Substitutions in a nanobody against a HicB family antitoxin

The target is a type II toxin-antitoxin system HicB family antitoxin from a candidate division KSB1 bacterium, possibly a single domain of it: MKLLTKEKDTAIFVPEKKMDVVVFRDDDQYTAYCPDLDLATAQDSPEAAIEDIILAIREYVEDYMKNFETYSKSPNRKQHLPLIQHIVSLKDDWELREIIEVRYGDIYIRSV

The starting binder is a 122-residue nanobody (VHH): QVQLQESGGGLVQAGGSLRLSCAVSGSIPSNYALGWYRQAPGKQREFVASITRFGRTNYRDSVKGRFTISRDNAKNTVYLQMNSLKPEDTAVYYCNAEPRYRFPGEPAEDYWGQGTQVTVSS

Folding the sequences together gives this model.
Amino acid sequence: MKLLTKEKDTAIFVPEKKMDVVVFRDDDQYTAYCPDLDLATAQDSPEAAIEDIILAIREYVEDYMKNFETYSKSPNRKQHLPLIQHIVSLKDDWELREIIEVRYGDIYIRSV
Amino acid sequence: QVQLQESGGGLVQAGGSLRLSCAVSGSIPSNYALGWYRQAPGKQREFVASITRFGRTNYRDSVKGRFTISRDNAKNTVYLQMNSLKPEDTAVYYCNAEPRYRFPGEPAEDYWGQGTQVTVSS
Repeated sequence: MKLLTKEKDTAIFVPEKKMDVVVFRDDDQYTAYCPDLDLATAQDSPEAAIEDIILAIREYVEDYMKNFETYSKSPNRKQHLPLIQHIVSLKDDWELREIIEVRYGDIYIRSV
Repeated sequence: QVQLQESGGGLVQAGGSLRLSCAVSGSIPSNYALGWYRQAPGKQREFVASITRFGRTNYRDSVKGRFTISRDNAKNTVYLQMNSLKPEDTAVYYCNAEPRYRFPGEPAEDYWGQGTQVTVSS
């Protein structure tokens, strides 16, 4: 592990992630939720749910760009554009996974 | 306002082929997939195949390699090519539209056709 070999007067940094995926149990399924894009999918295992929401993010980004006038003017979706454009600029699937933080746990809704 | 109309069902011998069609009228949200479910007498409706707007397909394991789903976006039509049919494929086949992914907090409606009978004789 060459990159994790510490050298004198250096430190290892782990950057902050740009996008969250929360995975939680919902009856007999597992829901993956991306609050940054307001997307959700469900699958029979947490691993499948994580893989499915990553695919769904890519599908949403493609749909957003193909239907740009609709999404970019939507009160619920127009704020996604900077993140959408960032995802479009990524080179491969690994770079998309690099910006995602996966969290496990329940979600809840509260008044704000 | 969204309507799904199946066609192409019928009686066929085991080992034969049928092609189902589903004409879609009205506007379906872009996050929906089109697909097929089937229901045999006395059984629950079961997933058969789906296709997203971008061409990603999913199949029930028992039909993989025998059934092929496709869509023609210009004709707003989805197809199910069924090859190597078996008596266990006998069912009413329903065209369906449902979300591929959901927008939480937004209501979502599934759309269903009337169904078309497929009967596979041994």

The site on the target includes a largely acidic helical stretch (Asp52, Leu55, Ala56, Glu59, Tyr60, Glu62, Asp63 and Lys66), strand residues Tyr33 and Asp38 to Thr41, and nearby Tyr71, Asn76 and Arg77. The nanobody meets it with all three of its binding loops, CDR1, CDR2 and CDR3. Residues are numbered sequentially along each chain, not by an antibody scheme.

All structures and changes in binding described here come from computation, not experiment. Each variant is built on and compared with the current lead, meaning the best design so far, which at first is the starting binder.

1. Is the predicted effect of Y101L on affinity enhancing, neutral or detrimental? Strongly detrimental. The binder's Tyr101, in CDR3, lies against the target's Leu39, Ala56, Glu59 and Tyr60, spanning strand and helix. With leucine there, the complex cannot be modelled reliably, so the new contacts are unknown. Leucine is hydrophobic but shorter and lacks a flat ring, and it may fill this space poorly.

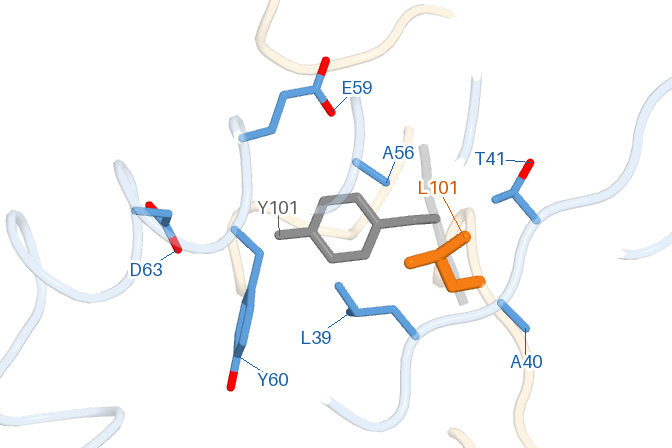
Y101L beside target Leu39, Ala56, Glu59 and Tyr60, with the old side chain gray, the new one orange and target residues blue. Each close-up shows one of several predicted models, with close polar atoms joined by dashes; the text goes by what most predictions agree on, which may be fewer bonds.

2. Is complex formation predicted to be favoured or disfavoured by R100W together with E106Q? Heavily disfavoured. In the binder's CDR3, Arg100 forms salt bridges with the target's Asp52 and Glu59, and Glu106 forms one with the target's Arg77. The substitutions remove both charges and add a bulky ring, and no dependable bound structure emerges. Lost charge pairing is a plausible cause, but this variant cannot divide the blame between the positions.

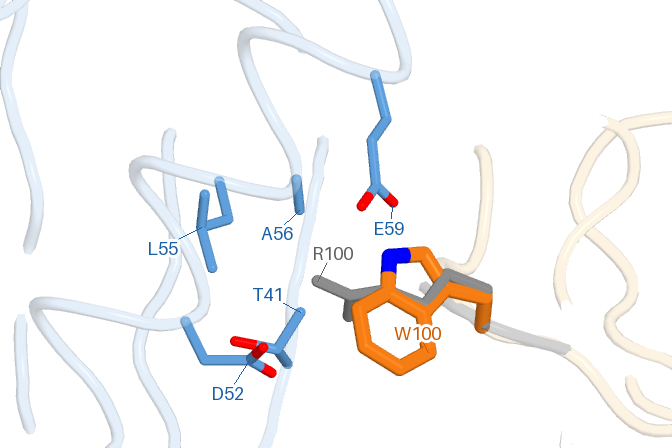
R100W near target Asp52, Leu55 and Glu59, with the variant laid onto the earlier design's pose.

3. How does the variant with F54L and R56Y bind compared with the current lead? It is predicted to bind more tightly. In CDR2, the binder's Phe54 rests on the target's Glu59, Glu62, Asp63 and Lys66, whereas the smaller Leu54 rests on Glu62 and Lys66. The binder's Arg56 touches the target's Leu55 and pairs with Glu59; Tyr56 instead lies against Glu59 and hydrogen bonds to Glu62. A ring tipped with a hydroxyl may suit this acidic surface by offering both packing and a hydrogen bond, though neither substitution can be credited alone. Both are carried forward.

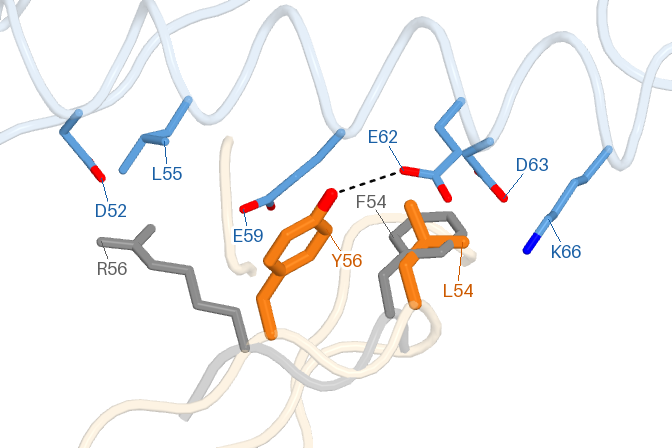
F54L and R56Y beside target Leu55, Glu59, Glu62, Asp63 and Lys66.

4. Does the R53S variant show enhanced affinity over the current lead? Yes, its predicted affinity is higher. In the current lead, the binder's Arg53 in CDR2 makes a salt bridge with the target's Asp63. Ser53 only grazes Asp63 and Lys66, and the binder's Leu54 loses its packing against Lys66. These losses do not explain the gain, although a small residue might let the loop settle more comfortably. R53S joins the lead.

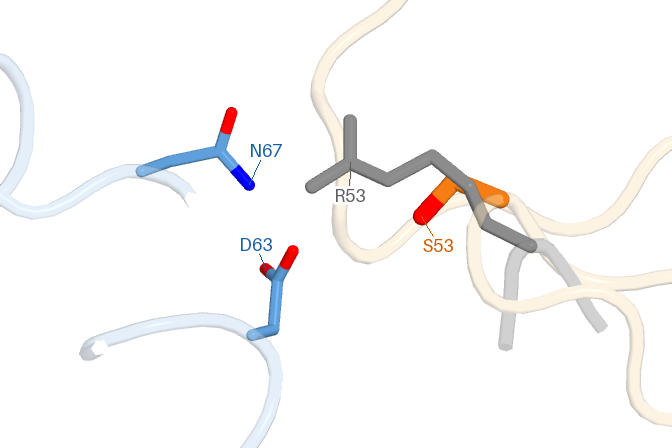
R53S near target Asp63 and Asn67.

5. Should we worry about combining L54F with F103L? Yes, binding is predicted to worsen greatly. Binder position 54 contacts the target's Glu59, Glu62 and Asp63 with either side chain. In CDR3, Phe103 sits against the target's Leu39, Tyr60 and Arg77, and Leu103 no longer reaches Leu39. The binder also loses hydrogen bonds from Ser30 to the target's Tyr71 and from Tyr56 to Glu62, along with the packing of Pro104 on Tyr33. Suspicion falls on position 103, but the pair does not isolate it.

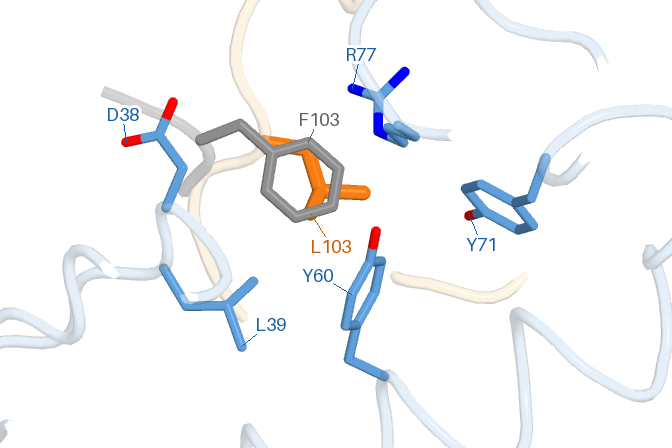
F103L beside target Leu39, Tyr60 and Arg77.

6. Does L54E make the nanobody a weaker binder? Yes, it is predicted to be weaker. The binder's Leu54 now lies over the target's Glu59, Glu62 and Asp63. Glu54 keeps contact with Glu62 but brings a negative charge close to Glu59 and Asp63. Repulsion is the likely cost, since leucine covers the same patch without any charge.

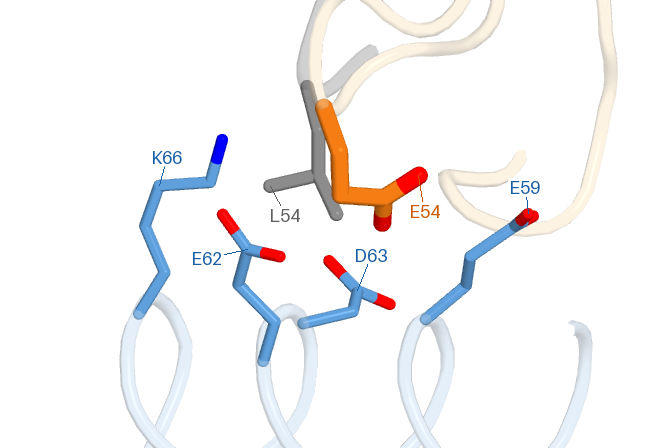
L54E among target Glu59, Glu62, Asp63 and Lys66.

7. Would you class L54A with Y101F as enhancing, neutral or detrimental? Very detrimental, according to the prediction. The binder's Ala54 gives up leucine's packing on the target's Glu59, Glu62 and Asp63 and makes a backbone hydrogen bond to Lys66, while the binder's Ser53 gains a hydrogen bond to Asp63. Phe101 keeps tyrosine's contacts with the target's Leu39, Ala56 and Tyr60. The cost could come from reduced packing at 54, the missing hydroxyl at 101, or both, so phenylalanine cannot be assumed a safe replacement.

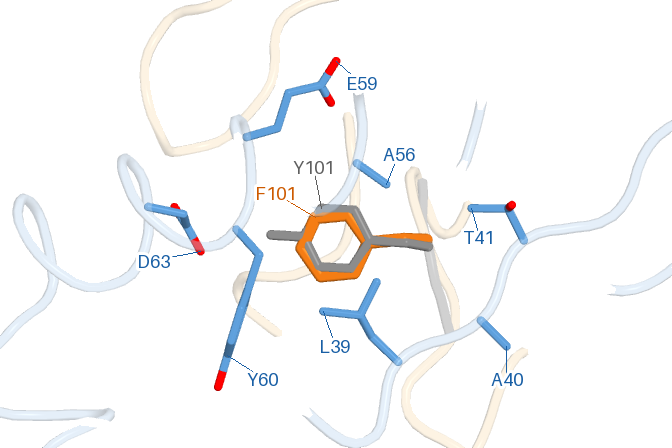
Y101F beside target Leu39, Ala56 and Tyr60.

8. Does F103L on its own favour or disfavour complex formation? It is predicted to disfavour it strongly. Of the target's Leu39, Tyr60 and Arg77, which surround the binder's Phe103, leucine retains only Arg77. The broad aromatic ring seems necessary to reach the hydrophobic part of this site. This substitution alone is thus enough to produce a large drop like that of variant 5.

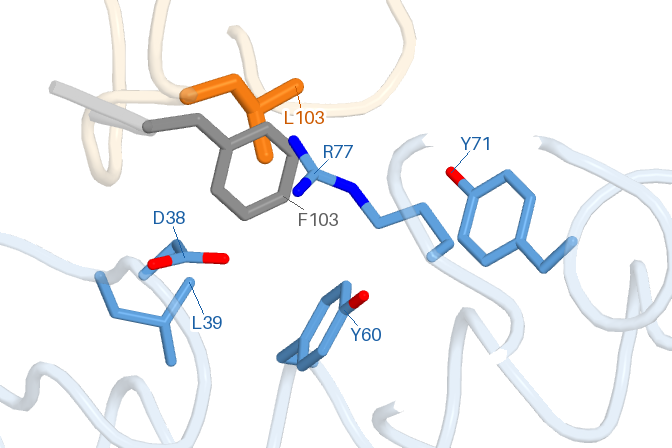
F103L near target Leu39, Tyr60, Tyr71 and Arg77.

9. How does the R100I variant compare with the current lead? It is expected to bind far more weakly. Isoleucine cannot reproduce the salt bridges from the binder's Arg100 to the target's Asp52 and Glu59, and the variant's position on the target is uncertain. A branched hydrophobic side chain offers these carboxylates no partner. Since Glu106 is intact here, losing Arg100 could also be enough to account for variant 2.

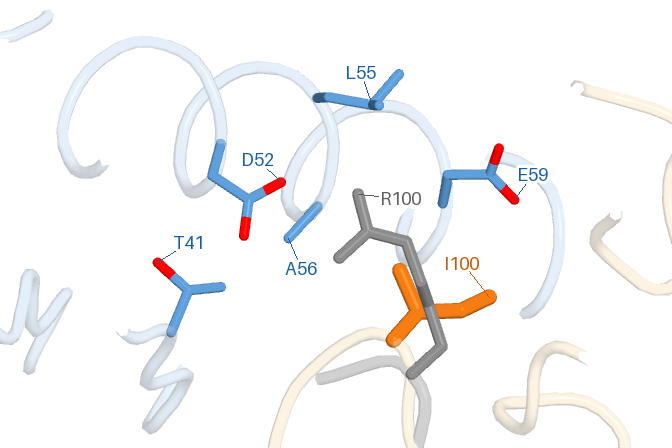
R100I near target Asp52, Leu55 and Glu59.

10. Does Y101V enhance affinity? No, predicted affinity is greatly diminished. The binder's Val101 still contacts the target's Leu39 and Ala56 but falls short of Tyr60, which tyrosine reaches. Taken with the leucine variant, this suggests that hydrophobic character is insufficient without tyrosine's size and shape.

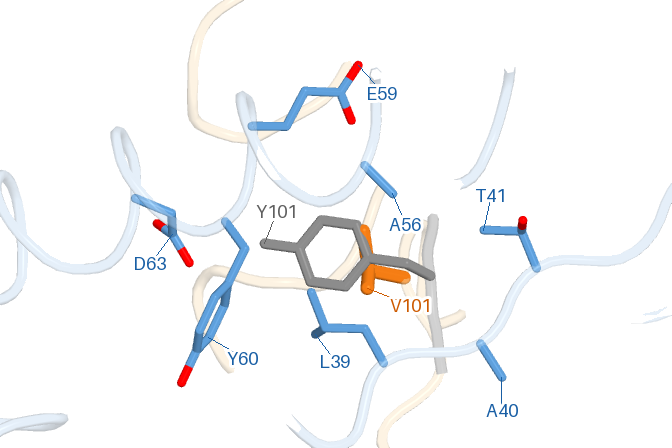
Y101V beside target Leu39, Ala56 and Tyr60.

11. Is E106I a cause for concern? No, predicted binding stays about the same. The binder's Glu106 pairs with the target's Arg77 and touches Asn76, but it also sits near the like-charged Asp38. Ile106 makes no consistent contact with the target. Losing an attraction and a repulsion together may roughly balance out, and the salt bridge appears dispensable. With no gain, the lead keeps Glu106.

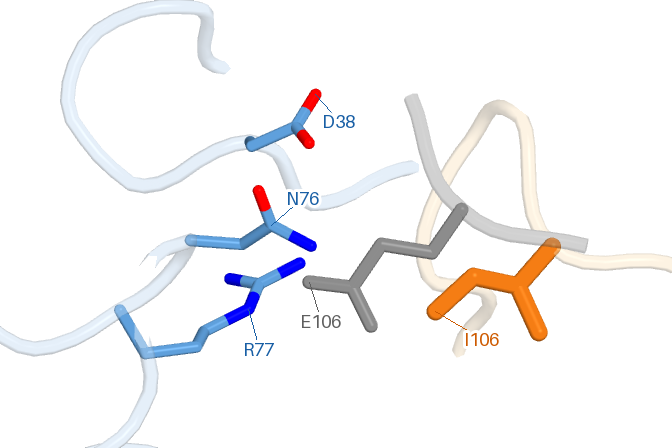
E106I near target Asp38, Asn76 and Arg77.

12. Does P104I weaken the binder? No, it is predicted to strengthen it. The binder's Pro104, in CDR3, lies against the target's Tyr33, Asp38, Leu39 and Ala40. Ile104 keeps the packing on Tyr33 and Ala40 and adds a backbone-to-backbone hydrogen bond with Asp38. Unlike proline, isoleucine has a backbone NH to donate, and its branched side chain suits an extended conformation. Better pairing with the target's strand, beside the existing backbone bond from binder Arg102 to Ala40, probably explains the gain. P104I is carried forward.

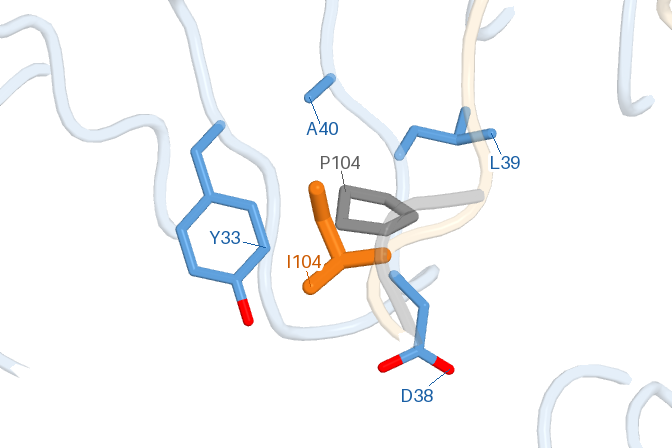
P104I beside target Tyr33, Asp38, Leu39 and Ala40.

13. Is R100N enhancing, neutral or detrimental for affinity? It is computed to be highly detrimental. The binder's Asn100 hydrogen bonds to the target's Glu59, but the salt bridges that arginine makes with Asp52 and Glu59 are gone. A polar replacement therefore fares badly, as the hydrophobic one does, which suggests that the position needs positive charge, long reach or both.

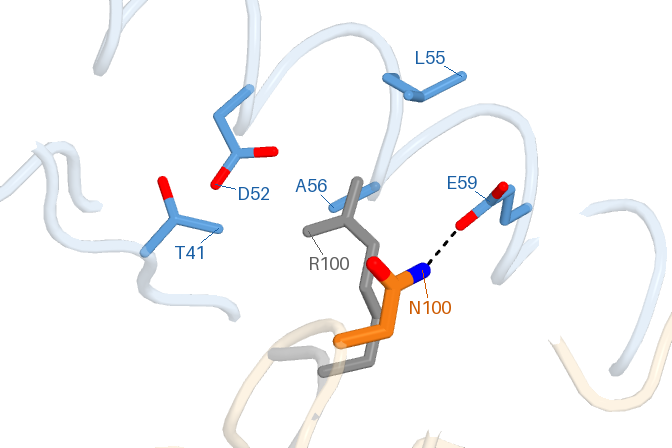
R100N near target Asp52 and Glu59.

14. Is the complex favoured or disfavoured by Y101N? The prediction disfavours it sharply. The binder's Tyr101 nestles against the target's Leu39, Ala56 and Tyr60, whereas the asparagine variant yields no trustworthy bound arrangement. A short polar amide is presumably a poor match for these largely nonpolar neighbours.

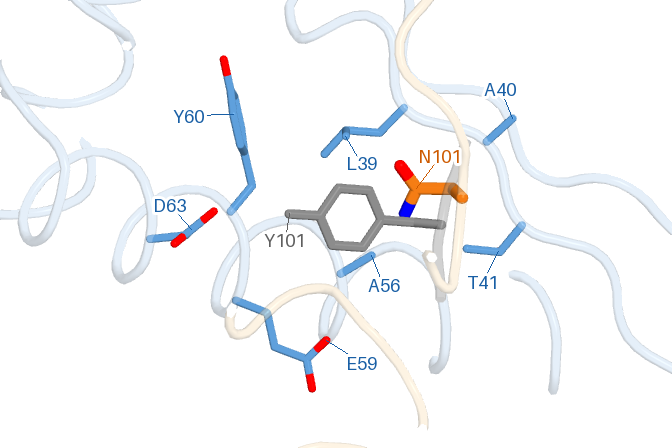
Y101N near target Leu39, Ala56 and Tyr60.

15. How does the Y101A variant bind relative to the current lead? Much more weakly, as modelled. In place of tyrosine's close packing, the binder's Ala101 only brushes the target's Leu39, Ala40, Thr41 and Ala56, and it misses Tyr60. The binder's Arg100 gains packing against the target's Glu59, but that apparently cannot make up for the space the ring leaves empty.

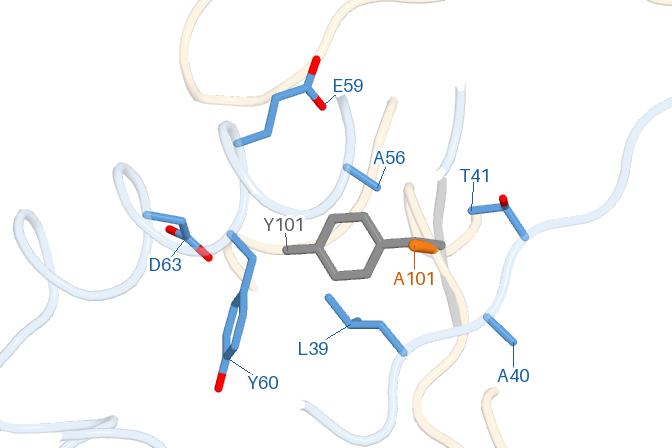
Y101A near target Leu39, Ala40, Thr41, Ala56 and Tyr60.

16. Does the Y101S variant have higher affinity than the current lead? No, its predicted affinity is far lower. Like alanine, the binder's Ser101 makes only slight contact with the target's Leu39, Ala40, Thr41 and Ala56. The binder's Glu106 gains contact with Asn76, but Ile104 loses its backbone bond to Asp38. A hydroxyl without the ring seems unable to stand in for tyrosine, and the disturbance may spread along CDR3.

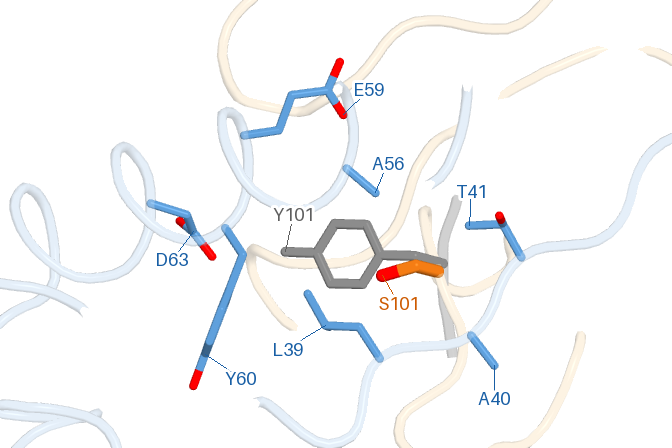
Y101S near target Leu39, Ala40, Thr41, Ala56 and Tyr60.

17. Should we be concerned about E106W? Yes, a large loss of binding is predicted. The binder's Trp106 rests on the target's Asn76 instead of pairing with Arg77. Binder Arg100 gains packing on the target's Glu59, while Ile104 loses its backbone bond to Asp38. Isoleucine also removes the Arg77 salt bridge, in an earlier lead, at no evident cost, so the likelier problem is that tryptophan's bulk shifts the loop away from the strand.

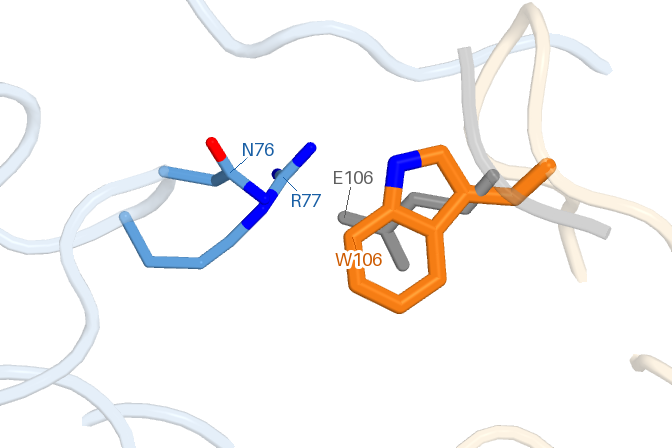
E106W beside target Asn76 and Arg77.

The best design overall is variant 12, which carries R53S, F54L, R56Y and P104I. It is predicted to bind far better than the starting nanobody, and its interface is modelled with confidence.

Its sequence is: QVQLQESGGGLVQAGGSLRLSCAVSGSIPSNYALGWYRQAPGKQREFVASITSLGYTNYRDSVKGRFTISRDNAKNTVYLQMNSLKPEDTAVYYCNAEPRYRFIGEPAEDYWGQGTQVTVSS

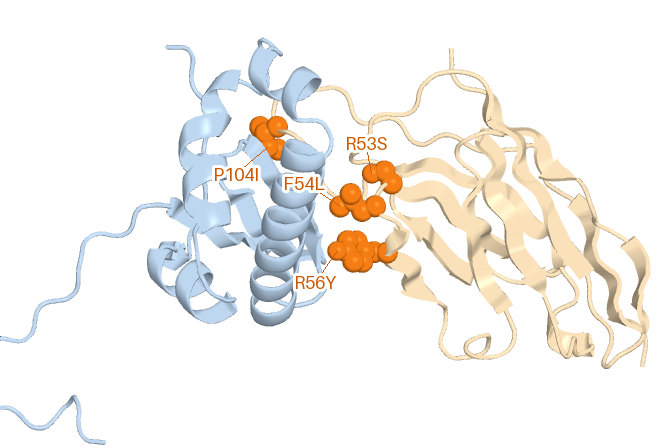
The whole final complex, with the target pale blue, the binder pale orange and the side chains that differ from the start as orange spheres.

Against this target, the predictions favour a binder anchored by three CDR3 side chains. Arg100 supplies a long, positive partner for the target's Asp52 and Glu59. Tyr101 fills the space among Leu39, Ala56 and Tyr60, and Phe103 sets an aromatic ring against Leu39, Tyr60 and Arg77. Alongside them, the backbones of binder residues 102 and 104 pair with the target's Ala40 and Asp38, and isoleucine is preferred to proline at 104.

Over the target's acidic helix, the predictions favour uncharged CDR2 residues: a small serine at 53, and leucine at 54 together with tyrosine at 56. In CDR1, Ser30 hydrogen bonds to the target's Asp63 and Tyr71, though its importance is untested. Binder position 106 can do without its salt bridge. The changes to avoid, as modelled, are a neutral residue at 100, smaller nonaromatic side chains at 101 or 103, a negative charge at 54, and a residue as bulky as tryptophan at 106.